Q: The target is 3-phosphoshikimate 1-carboxyvinyltransferase 1 from Actinomycetes.

Target sequence: MWSAPFRASKPISGAINIPGSKSVTNRALVLSALASSPSTLRRGLRSRDTDLMIKALSSLGVKIEIEEDLWKITPAPLMGPAGIDVGNAGTVMRFLPPLAALAKGLISFDGDPRSHQRPLGPVIKALESLGVSIEHQGRYSLPLVINGAGYINGGEVEIDASASSQFSPRSY

Starting minibinder: QFEIKFNKEGVKKLLRDALAKSDGFKSEELKEIFIEYFASAILNEDDDDGFSKDDKKLIKLLKKLRQ

Here is the predicted structure of the unmutated complex.
């Protein structure tokens, strides 16, 4: 068994074998999209959820080349406008909104009708407390639009204790 | 065969590197709070909402690696 923590001084690059899990596959895709250099993922699981993640990242400008079980991810500046279909994938629903907050442009999110009933309130409230502009018409659920300004302003914020294990509230 | 290991400090380092040249945060404190939030969301350490058996095995493995 080979096992190593992330290299603090080096970006993710080279070939990475991932277990046959759509959740691990989607996490690896997001981390590779944020890397400073291209990454190669091996044994990525093709499923509806992982296809939606690939499409979402590609729509934001990330280059993803797939050759059977070998996936090459080349990071790029994240840009809208883009429309992201989350289907009913929890990983897409949770990981793409913070990523879209770093993008520049309007990023719309929608998915299966069932996805409208899944709880996104904590994600939306955490991002709004960091100053991210999110259009959800008071629903605190899908569909929503994140207006990515390419930056995070902060503003007057209060961090929900359930969203952070290292609590440092501004509510003093 | 190899395993991908995700730990919170490694994910936070990756995020800091990705944001190193960003001037889009008003303070280093806000950047760190965002990084902490995003790393937690990616690792999903305290969230068992909707996870399959395989996802739960990964979370347990990641929790062991945090020690």
């Amino acid at each position: 068994m080979w096992s190593a923590p992330f290299r603090a001084s080096k970006p993710i690059s080279g070939a990475i074998n991932i277990p046959g899990s759509k959740s691990v596959t989607n996490r690896a895709l997001v981390l590779s999209a944020l890397a400073s250099s291209p990454s190669t993922l091996r044994r990525g699981l093709r499923s509806r959820d992982t296809d939606l993640m690939i499409k979402a990242l590609s729509s934001l400008g990330v280059k993803i080349e797939i050759e059977e079980d070998l996936w090459k991810i080349t990071p790029a500046p994240l840009m809208g406008p883009a429309g992201i279909d989350v289907g009913n994938a929890g990983t897409v629903m949770r990981f793409l909104p913070p990523l879209a907050a770093l993008a520049k442009g309007l990023i719309s999110f929608d998915g299966d009708p069932r996805s409208h009933q899944r709880p996104l309130g904590p994600v939306i409230k955490a991002l709004e407390s960091l100053g991210v502009s999110i259009e959800h018409q008071g629903r605190y659920s899908l569909p929503l639009v994140i207006n990515g300004a390419g930056y995070i302003n902060g503003g007057e914020v209060e961090i929900d204790a359930s969203a952070s294990s290292q609590f440092s509230p501004r509510s003093y | 065969q190899f395993e991908i290991k995700f730990n919170k400090e490694g994910v936070k380092k990756l995020l800091r590197d990705a944001l190193a040249k960003s001037d889009g945060f008003k303070s280093e404190e806000l950047k760190e709070i965002f990084i902490e939030y995003f790393a937690s969301a990616i690792l999903n350490e305290d969230d068992d909402d909707g996870f399959s058996k395989d996802d739960k095995k990964l979370i347990k493995l990641l929790k062991k690696l945090r020690q």

All structures and binding effects here are computed predictions, not experimental measurements. What does D48→E + L65→A do for the binder?

A: Predicted binding is about the same, so the starting design remains the incumbent, the best so far. One mutation lengthens an acidic loop residue and the other trims a leucine in helix 3. Neither design can be placed reliably on the target, leaving no contacts to interpret.

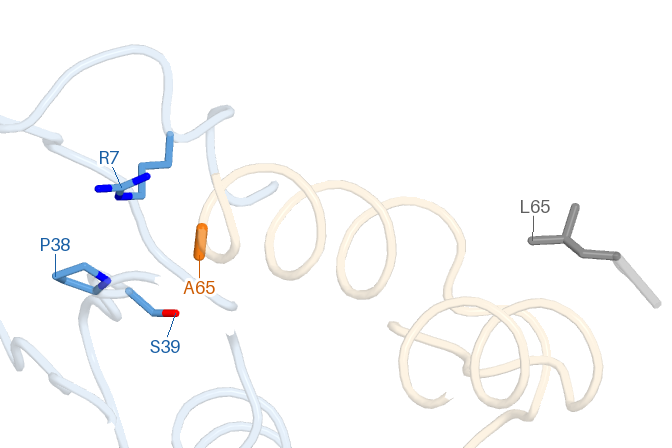
L65→A near target R7, P38 and S39, with the old binder laid onto the new pose, the old side chain gray, the new one orange and target residues blue. These views use one predicted model apiece and draw its polar contacts as dashes; the text follows the consensus of the predictions, so the two can differ.

Q: What about A41→V + E45→G?

A: Predicted binding is stronger, and this variant becomes the incumbent. It has a defined pose, with the valine in helix 2 resting against target R94 and F95 and the loop glycine's backbone hydrogen-bonding to target R27. Added nonpolar surface and a more pliable loop could each help, but their effects cannot be separated.

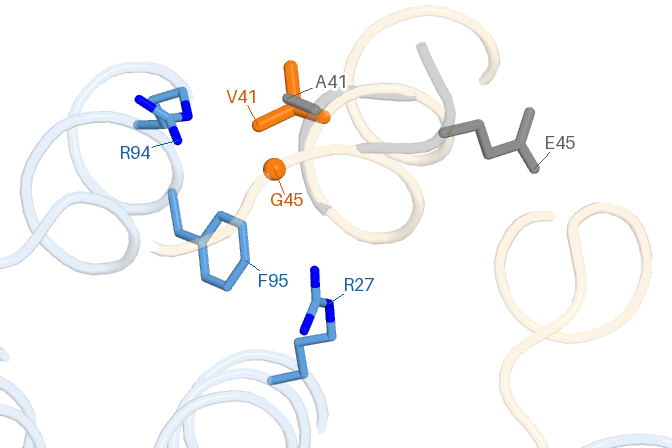
A41→V + E45→G with target R27, R94 and F95.

Q: How does K13→Y + L65→V compare with that?

A: It leaves predicted binding essentially unchanged and is not kept. Neither original residue has a steady partner. In a shifted pose, the tyrosine in helix 1 grazes target K10 and the valine meets target V157 and E158, while losses elsewhere include binder D49's salt bridge to target R118.

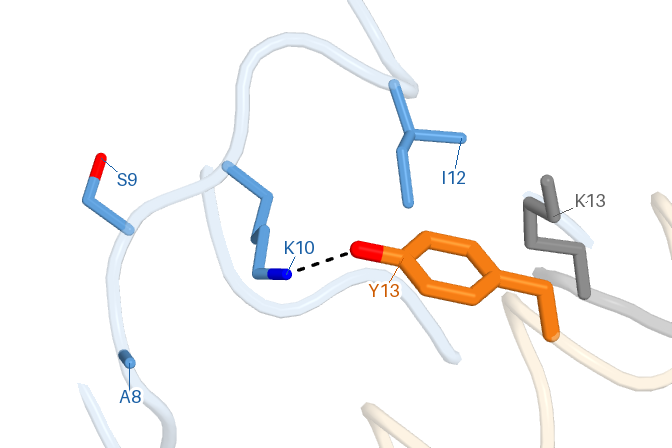
K13→Y with target A8, S9, K10 and I12.

Q: And I42→V + R66→Q?

A: Predicted binding holds level, so the incumbent stays. In helix 2, valine preserves isoleucine's packing against target R27 and L31 and its backbone hydrogen bond to that arginine. In helix 3, the glutamine only brushes target S129, where the binder's arginine rests more fully.

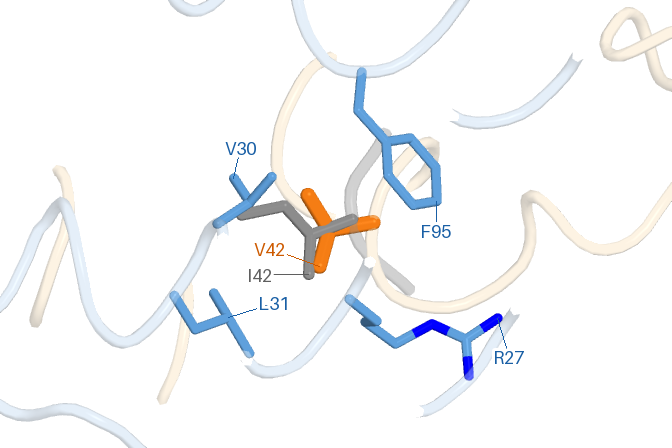
I42→V with target R27, V30, L31 and F95.

Q: What happens with V11→E + D48→T?

A: There is little change in predicted binding, and both are dropped. The glutamate in helix 1 keeps valine's contact with target L31 and adds a salt bridge to target R27. Binder position 48, however, loses its backbone hydrogen bond to target R94, so gain and loss may cancel.

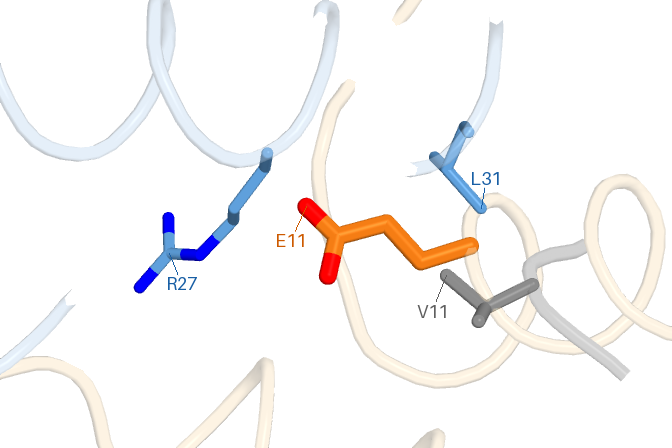
V11→E with target R27 and L31.

Q: What does F2→W + D48→E give?

A: Much the same predicted binding, and the same incumbent. Either aromatic ring at binder loop position 2 merely skims target N17, so the extra bulk finds little to do. The glutamate exchanges a backbone hydrogen bond to target R94 for a salt bridge with target R118.

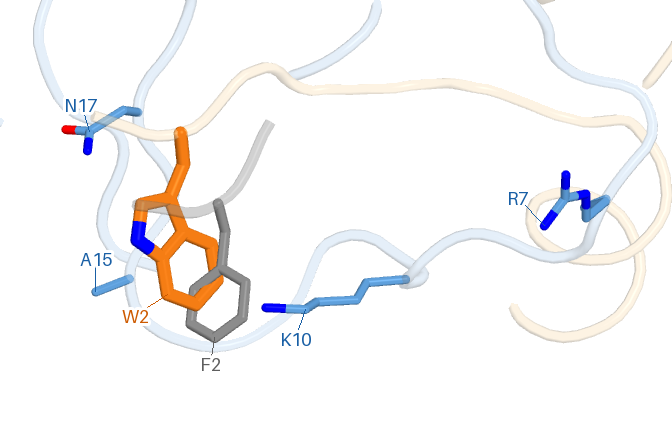
F2→W with target R7, K10, A15 and N17.

Q: How about E29→R + F51→Y?

A: Predicted binding hardly moves, and neither is retained. Binder position 29, in helix 2, has no lasting contact with either charge. Binder F51, in helix 3, lies against target R94, P119, P122 and V123, whereas the tyrosine has no steady partner in the shifted pose. The contacts do not explain why that loss costs so little.

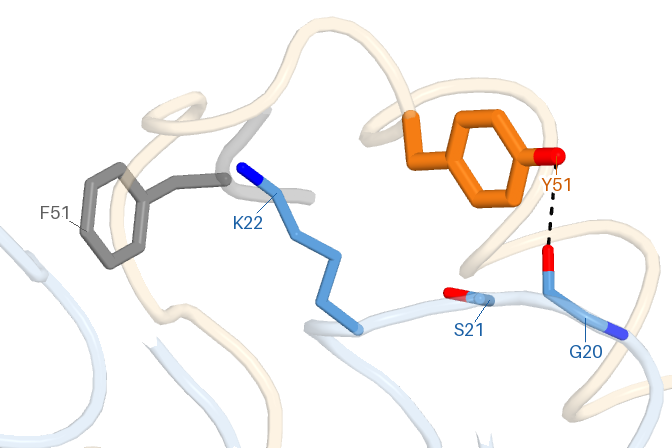
F51→Y near target G20, S21 and K22, with the old binder laid onto the new pose.

Q: And F6→V + D49→Y?

A: The incumbent stands, as predicted binding is again similar. Binder loop position 6 moves from target V24 and L31 to target W2 and A4. The tyrosine in helix 3 gives up aspartate's salt bridge to target R118. New packing by binder L15, L62 and L65 may compensate.

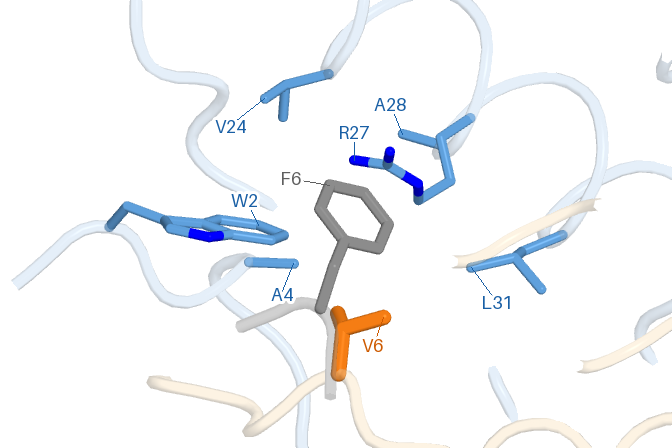
F6→V with target W2, A4, V24 and L31.

Q: What comes of G24→N + I42→L?

A: Stronger predicted binding, and both carry forward. The loop asparagine retains glycine's backbone hydrogen bond with target I152, while also contacting target L102 and hydrogen-bonding to the backbone of target G150. Leucine keeps the backbone bond to target R27, and its packing moves from target R27 and L31 to V30, L31 and F95. Its different branching may suit that hydrophobic patch, though either mutation could supply the gain.

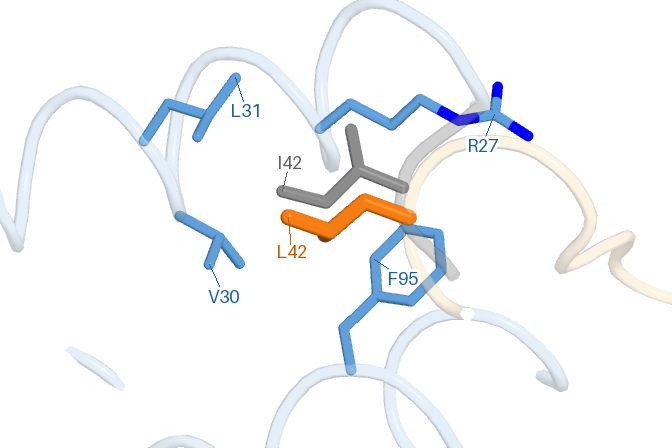
I42→L with target R27, V30, L31 and F95.

Q: How does K5→P + S22→R + R66→K fare?

A: Predicted binding is stronger, making this the incumbent. Two previously unengaged loop positions reach the target: the proline lightly touches its R27, and the arginine lies against its L34. The lysine loses the old arginine's hydrogen bonds to the backbones of target S129 and G154. The pose shifts and binder I4 meets target A28, so the new packing may outweigh the losses.

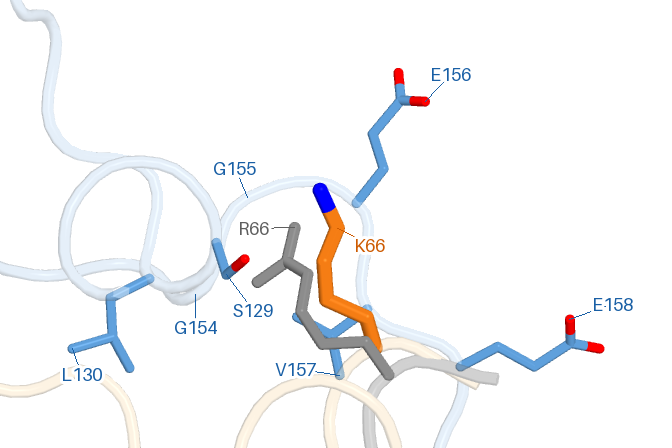
R66→K with target S129, G154, E156 and V157.

Q: What about L30→V + Y37→L?

A: This pair also strengthens predicted binding and is adopted. Both sit in helix 2. The valine adds target I152 to existing contacts with N153 and G154, while binder position 37 moves from target P98 and A126 to A126 and L127. Binder I33 and F34 both gain target L130, suggesting that smaller nonpolar side chains let the helix settle more snugly.

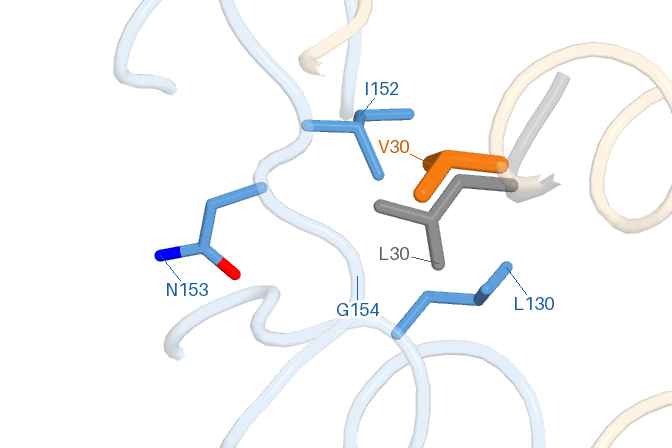
L30→V with target L130, I152, N153 and G154.

Q: And L37→S + G45→H?

A: Predicted binding is far weaker, so the variant is discarded. Small, polar serine loses leucine's hold on target A126 and L127. Histidine contacts target F95 but lacks the backbone hydrogen bond that glycine now makes to target R94. The pose shifts, and binder F2, F6 and F38 lose contacts too. Lost hydrophobic packing, a crowded loop or both could be responsible.

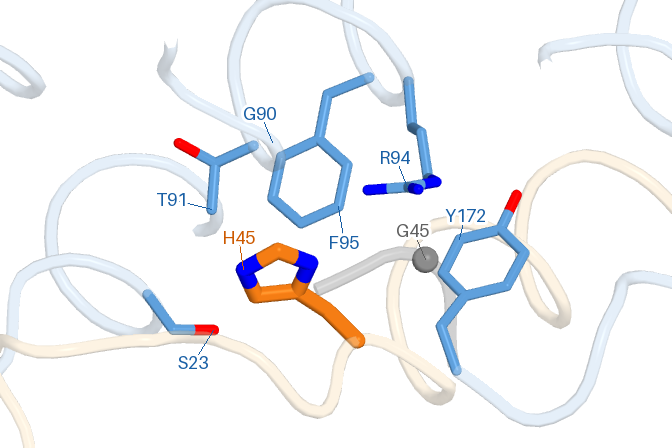
G45→H with target S23, G90, T91, R94 and F95.

Q: What is the effect of V30→D + F38→L + L42→V?

A: Predicted binding weakens, and none is kept. The aspartate hydrogen-bonds to the backbone of target G154 but packs only against target I152. Binder position 38, also in helix 2, loses target V30 and L34, and position 42 loses target V30 and L31. Thinner hydrophobic coverage is a plausible cause, although valine cannot be singled out, having been tolerated in place of binder I42.

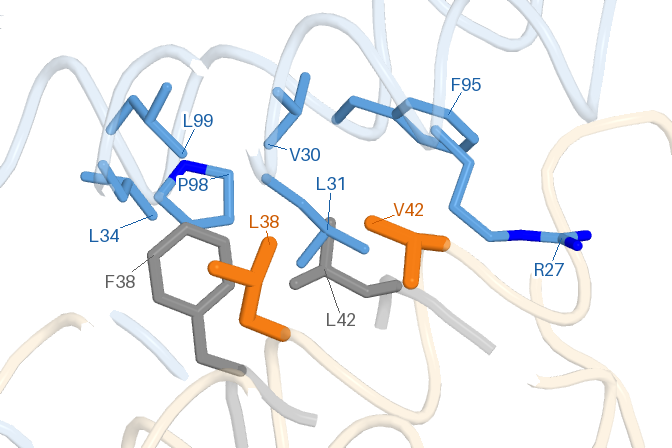
F38→L + L42→V with target V30, L31, L34, F95, P98 and L99.

Q: How does N24→G + L65→A turn out?

A: Weaker predicted binding leaves the incumbent in place. Glycine keeps the backbone bond with target I152 but forfeits asparagine's contacts with target L102 and G150. Alanine only grazes target V157, whereas leucine rests on target G154. This fits a useful role for the asparagine side chain without isolating it.

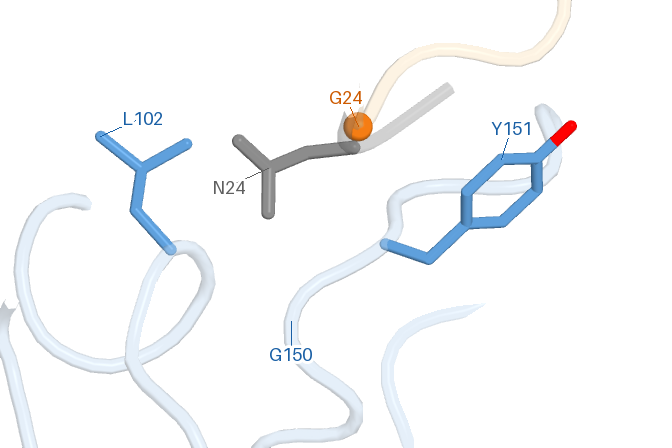
N24→G with target L102, G150 and Y151.

Q: What does F6→E + A18→M do?

A: It gives stronger predicted binding and takes over as incumbent. In helix 1, alanine reaches only target L34, while the longer, flexible methionine spans target L31, L34 and A35. The glutamate has no steady partner, giving up phenylalanine's contacts with target M1 and W2. Covering the hydrophobic helix may matter more than holding the target's N terminus.

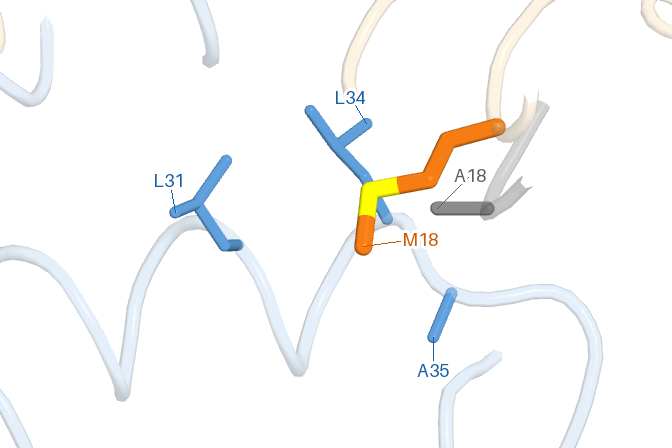
A18→M with target L31, L34 and A35.

Q: And D48→E + I59→E?

A: Predicted binding is weaker, and both are set aside. Binder D48 now forms salt bridges with target R94 and R118, but glutamate keeps only the latter, and binder D46 loses its packing against target S23. The shorter acid may fit this pose better, though earlier variants containing D48→E show little change. Binder position 59 has no steady target contact either way, so any effect there might come through the stability of helix 3.

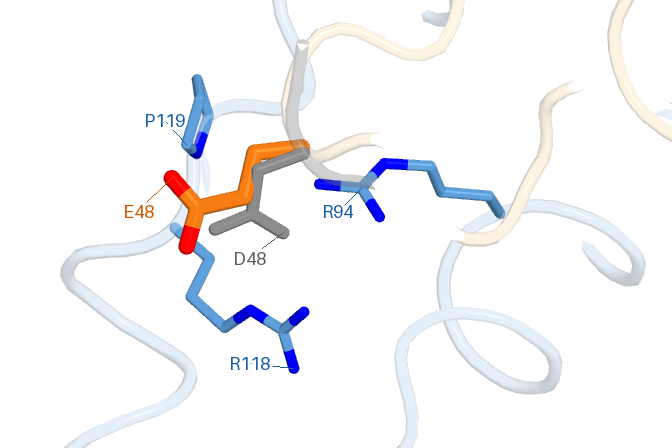
D48→E with target R94, R118 and P119.

Q: Which design is best overall?

A: The incumbent carrying K5→P + F6→E + A18→M + S22→R + G24→N + L30→V + Y37→L + A41→V + I42→L + E45→G + R66→K. Its predicted binding is far stronger than the starting design's, and its interface is modelled with confidence.

Final sequence: QFEIPENKEGVKKLLRDMLAKRDNFKSEEVKEIFIELFASVLLNGDDDDGFSKDDKKLIKLLKKLKQ

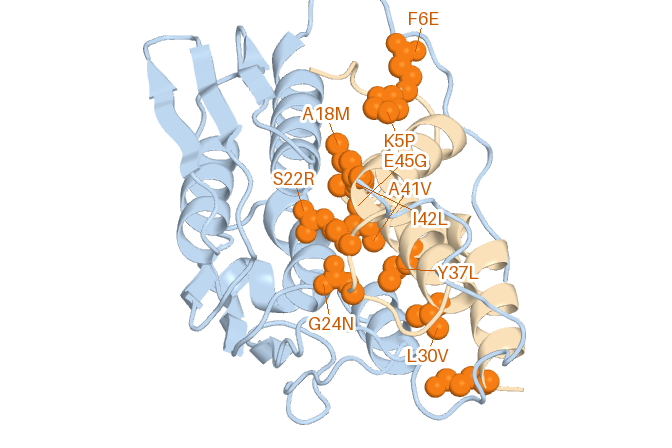
The whole final complex, with the target pale blue, the binder pale orange and side chains that differ from the start as orange spheres.

Q: What does this target want from a binder?

A: The predictions favor a broad hydrophobic face on helix 2. Binder F34, F38, V41 and L42 together cover target V30, L31, L34, F95, P98, L99 and L102. Modest aliphatic side chains extend that face, with binder L37 on target A126 and L127 and binder V30 on target I152. On the flanks, binder M18 offers nonpolar reach to target L31 and L34, and binder L62 meets target L130.

The favored loops supply polar contacts: binder N24 hydrogen-bonds to the target backbone at G150 and I152, binder G45 offers its backbone to target R94, and binder D48 pairs with target R94 and R118.

The predictions disfavor combinations that shrink the hydrophobic face while making it polar, add bulk at binder position 45, or strip the side chains from 24 and 65. Glutamates at both 48 and 59 also fare poorly, and a new salt bridge does not by itself ensure a gain. Because every variant combines mutations, these preferences for individual positions remain inferences.